The target is a replicative helicase loader/inhibitor from Neobacillus drentensis, possibly just one domain of it: MIKRETFALLTRITVFYDQFEVNQEKVNLWHEVLREYPLTEIQGNLLTFVRNSSYPPKLAELIACDNRMKRVPTWRKPGIQPPS

The starting binder is an antibody Fv: VH: DVQLQESGPSLVKPSQTLSLTCSVTGDSIAGGFWSWIRKFPGNRLEYMGFVLYNGATQYNPSLKSRISITRDTSKNQYYLDLNSVTTEDTATYYCANGRLDYWGQGTLVTVSA VL: DIVLTQSPATLSVTPGNSVSLSCRASQSVRSDLHWYQQKSHESPRLLIKYASTLESGIPSRFSGSGSGTDFTLSINSVETEDFGMYFCQQDYDEIATFGGGTKLEIK

This is the structural model for those sequences.
Amino acid sequence: MIKRETFALLTRITVFYDQFEVNQEKVNLWHEVLREYPLTEIQGNLLTFVRNSSYPPKLAELIACDNRMKRVPTWRKPGIQPPS
Amino acid sequence: DVQLQESGPSLVKPSQTLSLTCSVTGDSIAGGFWSWIRKFPGNRLEYMGFVLYNGATQYNPSLKSRISITRDTSKNQYYLDLNSVTTEDTATYYCANGRLDYWGQGTLVTVSA
Amino acid sequence: DIVLTQSPATLSVTPGNSVSLSCRASQSVRSDLHWYQQKSHESPRLLIKYASTLESGIPSRFSGSGSGTDFTLSINSVETEDFGMYFCQQDYDEIATFGGGTKLEIK
Repeated sequence: MIKRETFALLTRITVFYDQFEVNQEKVNLWHEVLREYPLTEIQGNLLTFVRNSSYPPKLAELIACDNRMKRVPTWRKPGIQPPS
Repeated sequence: DVQLQESGPSLVKPSQTLSLTCSVTGDSIAGGFWSWIRKFPGNRLEYMGFVLYNGATQYNPSLKSRISITRDTSKNQYYLDLNSVTTEDTATYYCANGRLDYWGQGTLVTVSA
Repeated sequence: DIVLTQSPATLSVTPGNSVSLSCRASQSVRSDLHWYQQKSHESPRLLIKYASTLESGIPSRFSGSGSGTDFTLSINSVETEDFGMYFCQQDYDEIATFGGGTKLEIK
């Protein structure tokens, strides 16, 4: 993805999670990893992730997400206090 | 297929605000991000900035104090406002999508007394 | 700002001959470099994305190469419809920049 797309992705995360902040350093560093991935793939991973977590994603959780066989365990549902 | 069309005045006086509209068909501006670009006499292209689906913007630092990009999702349109124009702002103005693979036809705006 | 310097400013060519256009970046843009064609009274048309990937519908006589700071657009056997302006553009930053352009004209 291009850097504008990384900015758009991070902005979308702030819509799901009020505590997620976006600044230029985060855009730059996330883009260094995300440049090799299509935006559409990572957006799909985000939409799966938000069903299962009350906390914002770490970068690794967006690239490691497997949407093909994704199941939501009861103990990982949004609104349940996840481990820190 | 996405189509973009610029509209607005072709002549603007110095110190006034240049205001342009981009009308988008074939896609919704409620998703994605949307750009303005201009071409000066002498064929120099300048990326002006973009607006996201939620209204968030980023602007070229050279224009940051004078530029505003806004949108109206109900009309499927987005807008350029450039304040305090001078003759140096005479250019052909283009709207384009965020990846710059779909462009409008361009509109020439002349800034003259 | 990432400055893109295109050379030559003007290139005169007889149809049927091959040409190469240069774009040099002031810092590495890796492969986030794209090429556009703009003919008189038209909007820019994307030719090459990510330095070397041909856009769908663009003739195979166009090709791109390079990475980092030095990039080349090649046109094998120039046709009369190829005359016009050519621009490089970087997407390494959120705010894109364009090269100054190369005018391709008939010799």

The site is mostly helical, taking in target Lys3, Arg4, Glu5, Phe7, Ala8, Thr11, Arg12, Gln24, Glu32 and Arg35, with Ile2 on a loop. Numbering runs sequentially along each chain, without an antibody numbering scheme. All structures and binding outcomes here are computed, not measured. Each variant is built from and compared with the reference, the best design so far.

## Variant 1

Q: Is heavy-chain Leu52→Met + Ala56→Tyr + light-chain Arg30→Lys enhancing, neutral or detrimental?

A: Strongly detrimental, by prediction. In the reference, heavy-chain Leu52 in CDR-H2 rests against target Phe7, Ala8 and Thr11, and Ala56 grazes Thr11. Light-chain Arg30 in CDR-L1 forms a salt bridge with target Glu32. The variant has no reliable pose, so crowding by the longer Met and bulkier Tyr is only a guess.

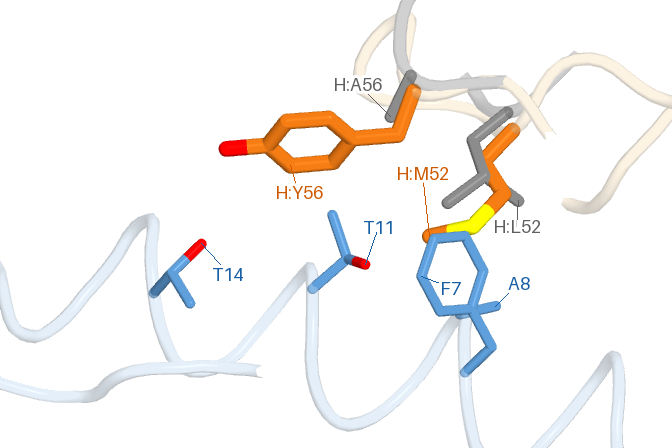
Heavy-chain Leu52→Met + Ala56→Tyr on the reference pose near target Phe7, Ala8 and Thr11, with old side chains gray, new ones orange and target residues blue. Only one of the repeated predictions is pictured each time, with dashes for its possible hydrogen bonds; the text counts only contacts that most of the models share.

## Variant 2

Q: Would heavy-chain Phe50→Tyr + Tyr53→Gln + light-chain Ala96→Val bind more weakly than the reference, or more strongly?

A: Much more weakly, the prediction says. Heavy-chain Phe50 lies against target Arg4 and Phe7, while Tyr53 hydrogen-bonds to the backbone of target Ala8 and Arg12. Light-chain Ala96 brushes Arg4. Added bulk around Arg4 may hurt, but the pose is uncertain and no change is isolated.

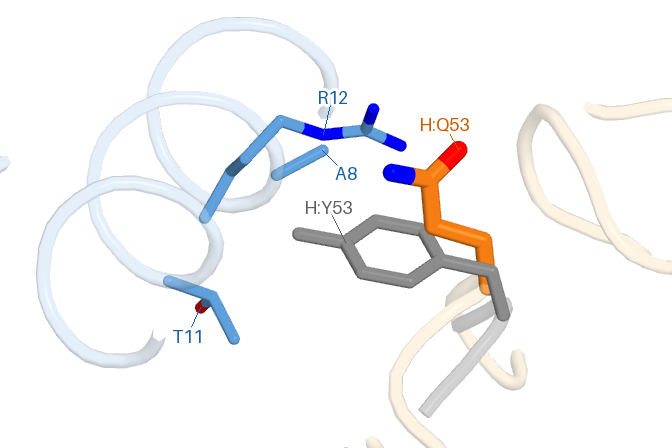
Heavy-chain Tyr53→Gln on the reference pose, near target Ala8, Thr11 and Arg12.

## Variant 3

Q: What is the binding consequence of light-chain Glu94→Trp?

A: Decline, as modelled. Light-chain Glu94 in CDR-L3 nestles against target Lys3 and Arg4, hydrogen-bonding to Arg4 through its backbone and also to target Gln24. Trp cannot be placed with confidence, but a large neutral ring plausibly suits this polar, positive spot less well.

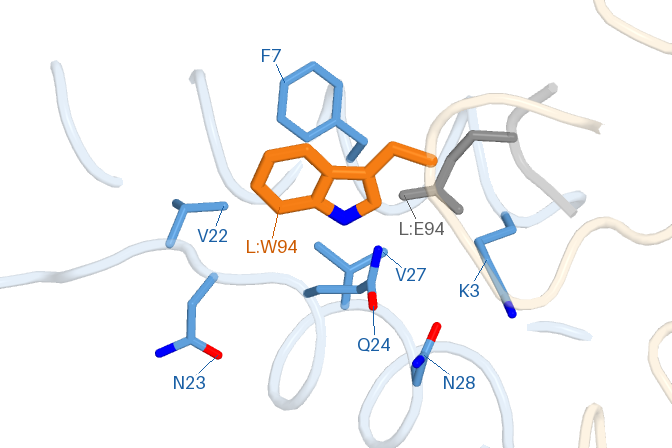
Light-chain Glu94→Trp near target Lys3, Phe7, Gln24 and Val27.

## Variant 4

Q: Consider heavy-chain Leu52→Ser. Does it raise, lower or preserve binding?

A: It lowers predicted binding sharply. Leu covers the largely nonpolar patch of target Phe7, Ala8 and Thr11. No dependable pose emerges with Ser, which is probably too small and polar to cover it.

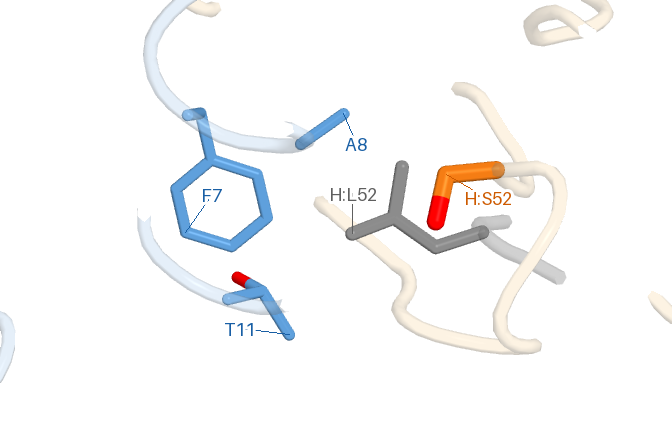
Heavy-chain Leu52→Ser beside target Phe7, Ala8 and Thr11.

## Variant 5

Q: Classify heavy-chain Gly98→Lys: enhancing, neutral or detrimental?

A: Highly detrimental in the model. The backbone of heavy-chain Gly98 in CDR-H3 hydrogen-bonds to target Arg4. The variant's pose is unresolved, though a long, positive side chain next to that arginine would likely bring crowding and repulsion.

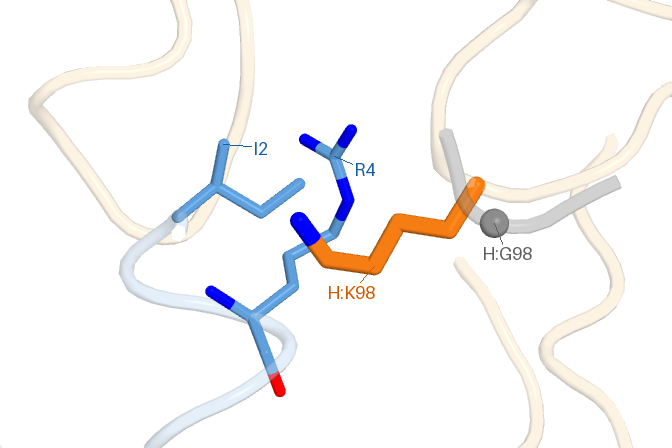
Heavy-chain Gly98→Lys on the reference pose, near target Ile2 and Arg4.

## Variant 6

Q: Would heavy-chain Phe50→Trp + light-chain Glu94→Asp bind more weakly or more strongly?

A: Far more weakly, by prediction. Both original residues touch target Arg4. Trp enlarges the heavy-chain ring, while Asp keeps the light-chain charge but may fall short of target Gln24. Without a trustworthy pose, either could be responsible.

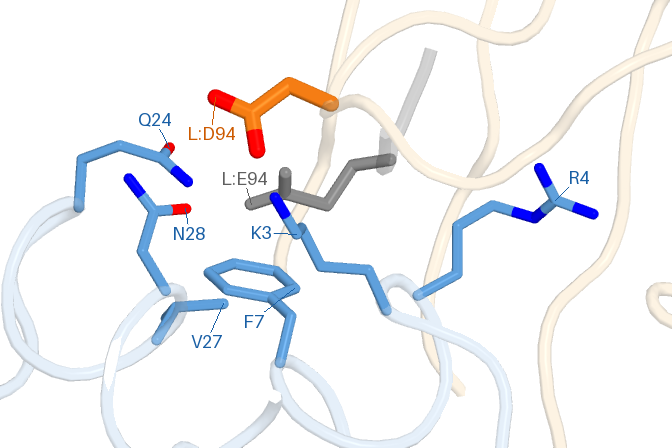
Light-chain Glu94→Asp on the reference pose, near target Lys3, Arg4 and Gln24.

## Variant 7

Q: How would you sum up the binding consequence of heavy-chain Leu100→Arg?

A: A steep predicted decline. Heavy-chain Leu100 in CDR-H3 only skims target Arg4, so lost contact explains little. The variant has no settled pose; Arg may repel Arg4 or disturb the antibody's own packing.

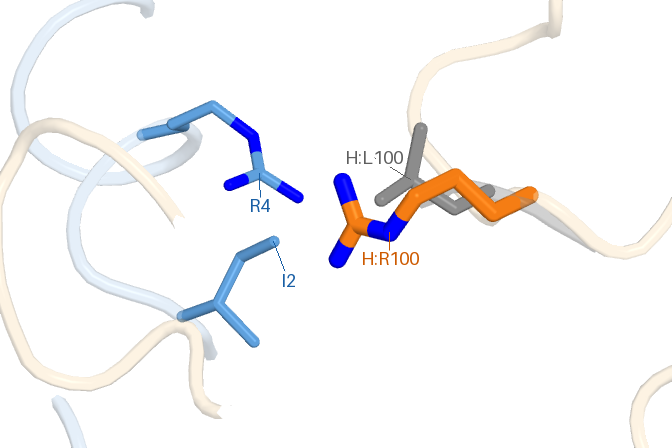
Heavy-chain Leu100→Arg on the reference pose, near target Ile2 and Arg4.

## Variant 8

Q: Consider heavy-chain Phe33→Trp + Tyr53→Ala + Gln58→Phe. Does it raise, lower or preserve binding?

A: It lowers computed binding greatly. Heavy-chain Phe33 in CDR-H1 presses on target Arg4 and Glu5, Tyr53 leans on target Arg12, and Gln58 meets target Phe7. Two side chains grow and one loses its ring, but no clear pose shows which matters.

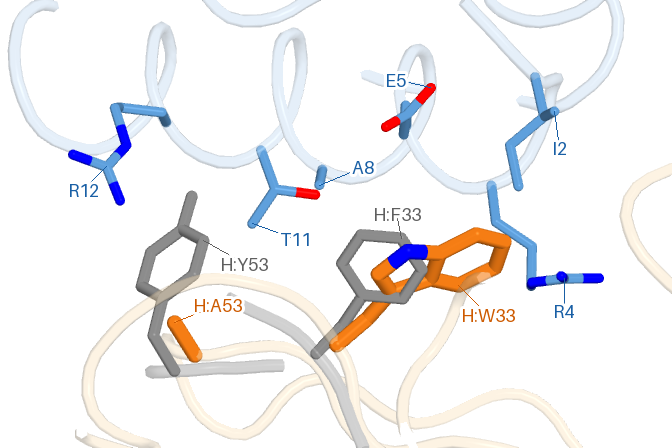
Heavy-chain Phe33→Trp + Tyr53→Ala on the reference pose, near target Arg4, Glu5, Ala8 and Arg12.

## Variant 9

Q: Is heavy-chain Tyr53→Leu + Gln58→Phe + light-chain Arg30→Glu enhancing, neutral or detrimental?

A: Detrimental, as predicted by the model. Leu lacks the hydroxyl with which Tyr can hydrogen-bond to the target backbone, Phe brings bulk beside target Phe7, and Glu reverses the charge paired with target Glu32. The pose is too uncertain to separate these effects.

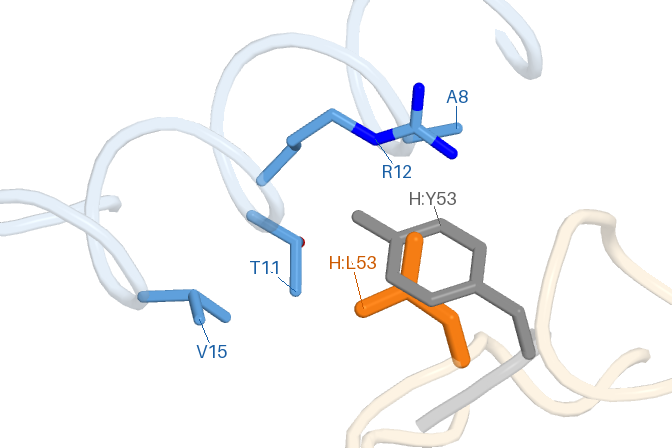
Heavy-chain Tyr53→Leu near target Ala8, Thr11, Arg12 and Val15.

## Variant 10

Q: Would light-chain Arg30→Lys + Asp32→Thr + Tyr50→Gln bind more weakly or more strongly?

A: Probably neither; the predictions are roughly equal. Light-chain Lys30 keeps the salt bridge to target Glu32. Thr32 gives up the bridge to target Arg35, and Gln50 in CDR-L2 only grazes target Ile2, where Tyr rested. Those two contacts appear dispensable here, and the reference stays.

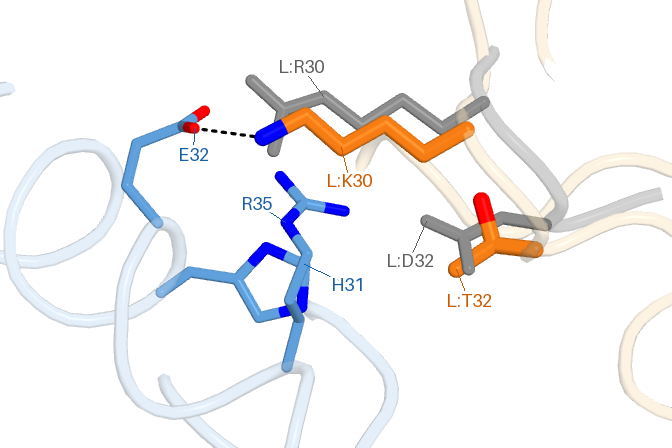
Light-chain Arg30→Lys + Asp32→Thr near target His31, Glu32 and Arg35.

## Variant 11

Q: What is the binding consequence of heavy-chain Leu52→Val?

A: Improvement, and a large one by prediction. Val touches target Phe7, Ala8 and Thr11, just as Leu does. Heavy-chain Phe33 now reaches Ala8 and Ala56 reaches Phe7, although Tyr53 loses its hydrogen bonds to the target backbone. Val, shorter than Leu yet nonpolar unlike Ser, may let the neighbouring residues settle closer to the helix. This variant becomes the reference.

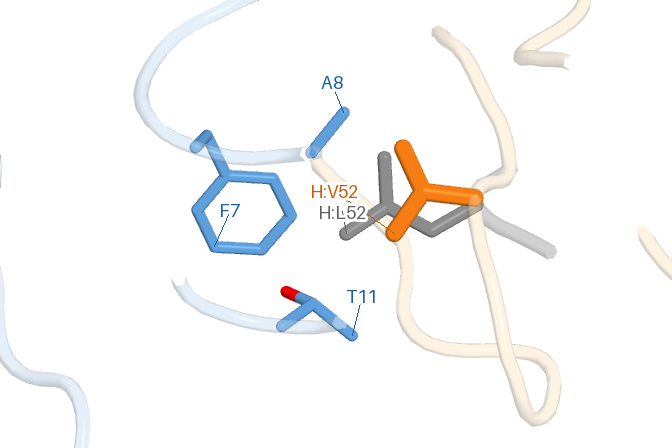
Heavy-chain Leu52→Val beside target Phe7, Ala8 and Thr11, with the old binder laid onto the new pose.

## Variant 12

Q: Consider heavy-chain Tyr53→Leu + Gly98→Asn. Does it raise, lower or preserve binding?

A: It raises predicted binding. Heavy-chain Asn98 keeps the backbone bond to target Arg4 and adds hydrogen bonds to Arg4 and Glu5; a short, neutral amide can partner either charge. Leu53 makes no lasting contact, whereas Tyr touches target Ala8 and Arg12 and bonds to Gln43 in the reference.

Elsewhere, heavy-chain Asn54 and Ala56 engage target Thr11 as Val52 leaves it. Heavy-chain Arg99 shifts its packing from target Glu5 to Ile2, which light-chain Tyr50 releases. Asn98 is a plausible source of the gain, but is not tested alone. Both changes carry forward.

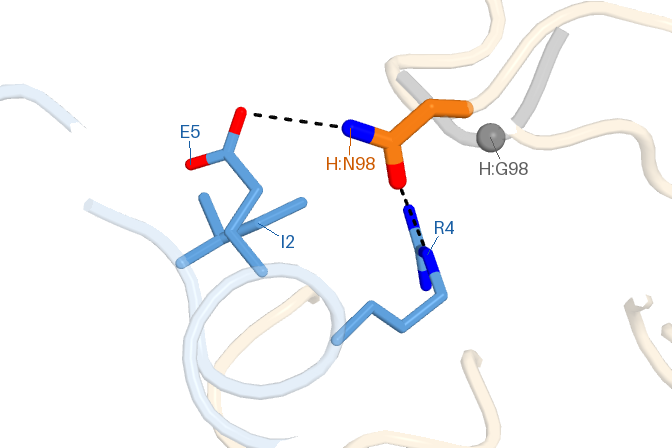
Heavy-chain Gly98→Asn near target Ile2, Arg4 and Glu5.

## Variant 13

Q: Classify heavy-chain Asn54→Glu + Gln58→His + light-chain Arg30→Asp: enhancing, neutral or detrimental?

A: Severely detrimental, as computed. Heavy-chain Glu54 in CDR-H2 lies along target Thr11, Arg12 and Val15 but loses Asn's hydrogen bonds to Thr11. His58 retains only a faint touch on target Phe7. Light-chain Asp30 swaps the salt bridge with target Glu32 for one with Arg35. Any of these losses could contribute.

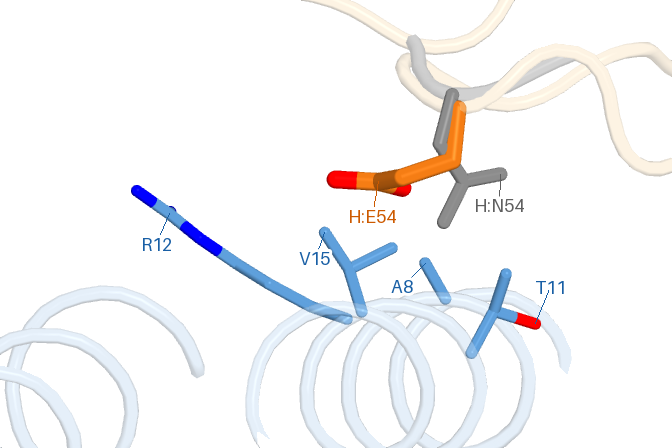
Heavy-chain Asn54→Glu near target Thr11, Arg12 and Val15.

## Variant 14

Q: Would heavy-chain Asn54→Glu + light-chain Ser31→Asp + Tyr92→Asp bind more weakly or more strongly?

A: More strongly, the model predicts. Heavy-chain Glu54 again gives up the Thr11 hydrogen bonds, but now forms a salt bridge with target Arg12. Heavy-chain Val52 regains Thr11 as Ala56 loses it, and light-chain Asp91 gains target Ile2.

Light-chain Asp31 just brushes target Pro78, where Ser has no steady contact, and Asp92, like Tyr, only grazes target Lys3 and Arg35. Extra negative charge may suit this basic surface, though the credit cannot be divided. All three changes enter the reference, suggesting that Glu54 alone does not explain the previous result.

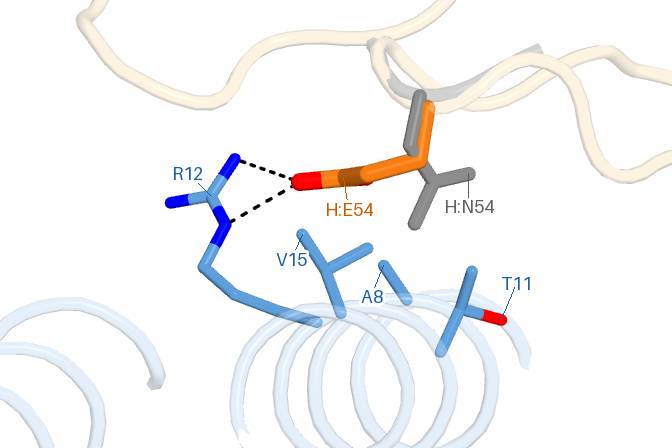
Heavy-chain Asn54→Glu beside target Ala8, Thr11, Arg12 and Val15.

## Variant 15

Q: How would you sum up the binding consequence of light-chain Asp91→Tyr + Glu94→Arg?

A: A large predicted decline. Light-chain Asp91 forms a salt bridge with target Arg4, and Glu94 lies against target Lys3 and Arg4. No credible pose remains, plausibly because one acid is removed and the other turns positive beside these basic residues.

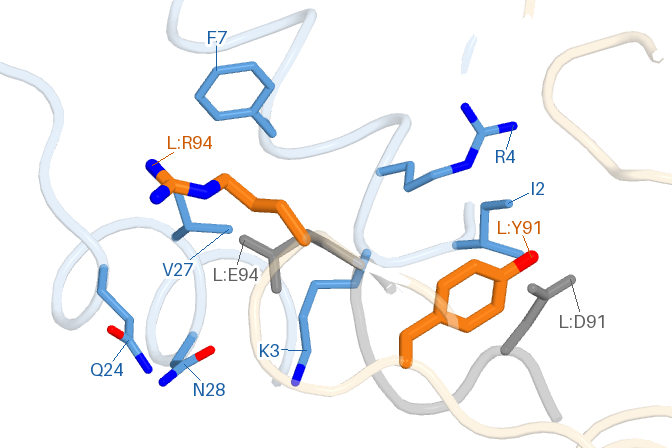
Light-chain Asp91→Tyr + Glu94→Arg near target Ile2, Lys3, Arg4 and Gln24.

## Variant 16

Q: Consider heavy-chain Val52→Leu + light-chain Arg30→Asp + Glu94→Ile. Does it raise, lower or preserve binding?

A: It lowers modelled binding substantially. Heavy-chain Leu52 and Ala56 both lose target Phe7, consistent with Val being the better fit. Light-chain Asp30 pairs with target Arg35 but sits near the like charge of Glu32. Ile94 moves to target Phe7 and Val27, abandoning the hydrogen bonds to Arg4 and Gln24. A new bridge from light-chain Asp31 to Arg35 apparently cannot compensate.

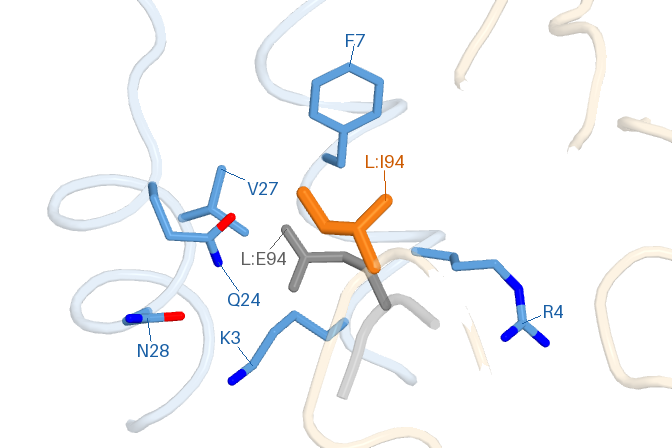
Light-chain Glu94→Ile near target Lys3, Arg4, Phe7, Gln24 and Val27.

## Variant 17

Q: Is heavy-chain Gln58→Lys + light-chain Glu94→Ile enhancing, neutral or detrimental?

A: Detrimental, by prediction. Heavy-chain Lys58 keeps Gln's contact with target Phe7. Light-chain Ile94 touches target Lys3, Arg4 and Phe7, but the hydrogen bonds to Arg4 and Gln24 disappear. Nonpolar contact seems a poor substitute, though Lys's added charge may also count.

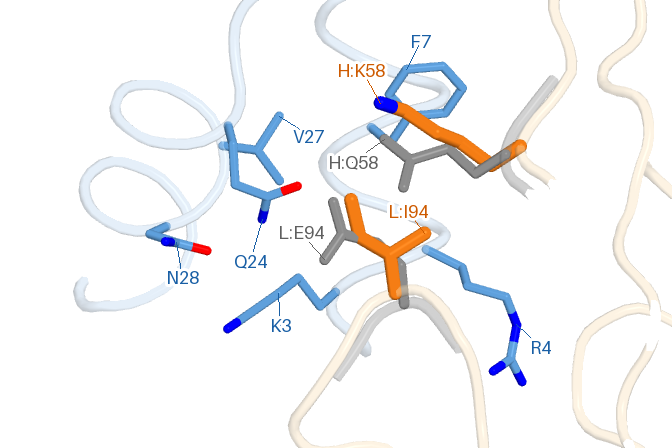
Heavy-chain Gln58→Lys + light-chain Glu94→Ile near target Lys3, Arg4, Phe7 and Gln24.

## Variant 18

Q: Would heavy-chain Phe33→Glu + Asn98→Asp + light-chain Asp32→Ala bind more weakly or more strongly?

A: More weakly, as computed. Heavy-chain Glu33 keeps target Ala8 but loses the ring's contact with Arg4 and Glu5. Asp98 keeps the backbone bond to Arg4 but loses the hydrogen bond to Glu5. Both new acids sit near Glu5, so repulsion is a likely cause. Light-chain Ala32 lets go of target Arg35, which Asp31 takes up.

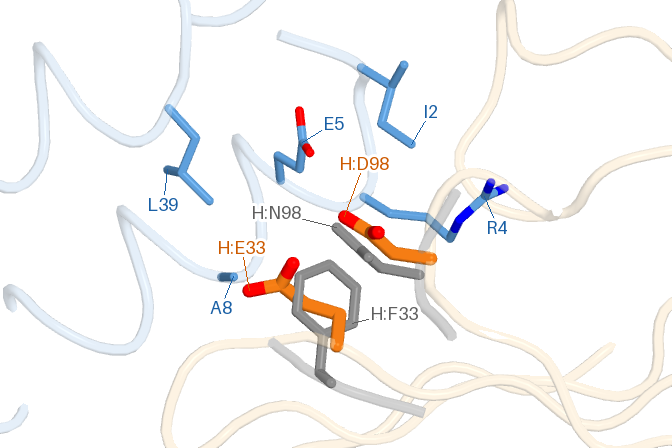
Heavy-chain Phe33→Glu + Asn98→Asp near target Arg4, Glu5 and Ala8.

## The resulting design

The best design is variant 14: VH: DVQLQESGPSLVKPSQTLSLTCSVTGDSIAGGFWSWIRKFPGNRLEYMGFVVLEGATQYNPSLKSRISITRDTSKNQYYLDLNSVTTEDTATYYCANNRLDYWGQGTLVTVSA VL: DIVLTQSPATLSVTPGNSVSLSCRASQSVRDDLHWYQQKSHESPRLLIKYASTLESGIPSRFSGSGSGTDFTLSINSVETEDFGMYFCQQDDDEIATFGGGTKLEIK

It carries heavy-chain Leu52→Val + Tyr53→Leu + Asn54→Glu + Gly98→Asn and light-chain Ser31→Asp + Tyr92→Asp. It is predicted to bind far better than the start, with a confidently modelled interface.

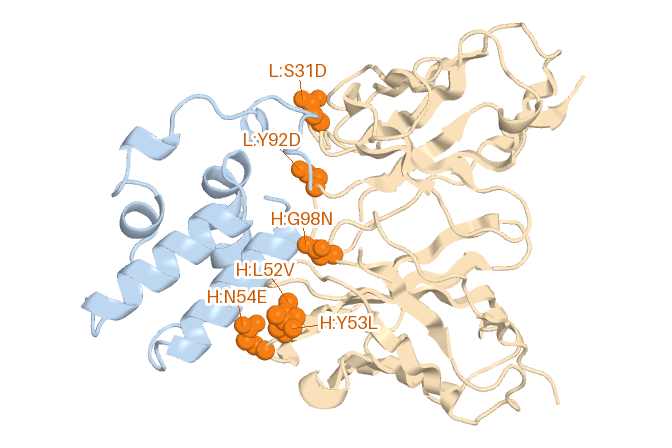
The whole final complex, with the target pale blue, the binder pale orange and side chains that differ from the start as orange spheres.

## What this target wants

The predictions favor a snug enclosure of target Arg4: aromatic rings at heavy-chain Phe33, Tyr47 and Phe50, and acids at light-chain Asp91 and Glu94, the latter also reaching target Gln24. Beside target Glu5, they favor neutral, polar heavy-chain Asn98 and positive Arg99.

The patch of target Phe7, Ala8 and Thr11 suits a compact nonpolar residue, with heavy-chain Val52 the best-supported choice. Heavy-chain Gln58 flanks Phe7, and Glu54 pairs with target Arg12. A positive residue at light-chain position 30 suits target Glu32, while light-chain positions 32 and 50 appear more tolerant.

The predictions argue against positive side chains at heavy-chain positions 98 and 100, Ser or Leu at heavy-chain 52, and replacing light-chain Glu94. Acids near target Glu5 or Glu32 and larger rings around target Arg4 also look unfavorable, though that evidence comes only from combined changes.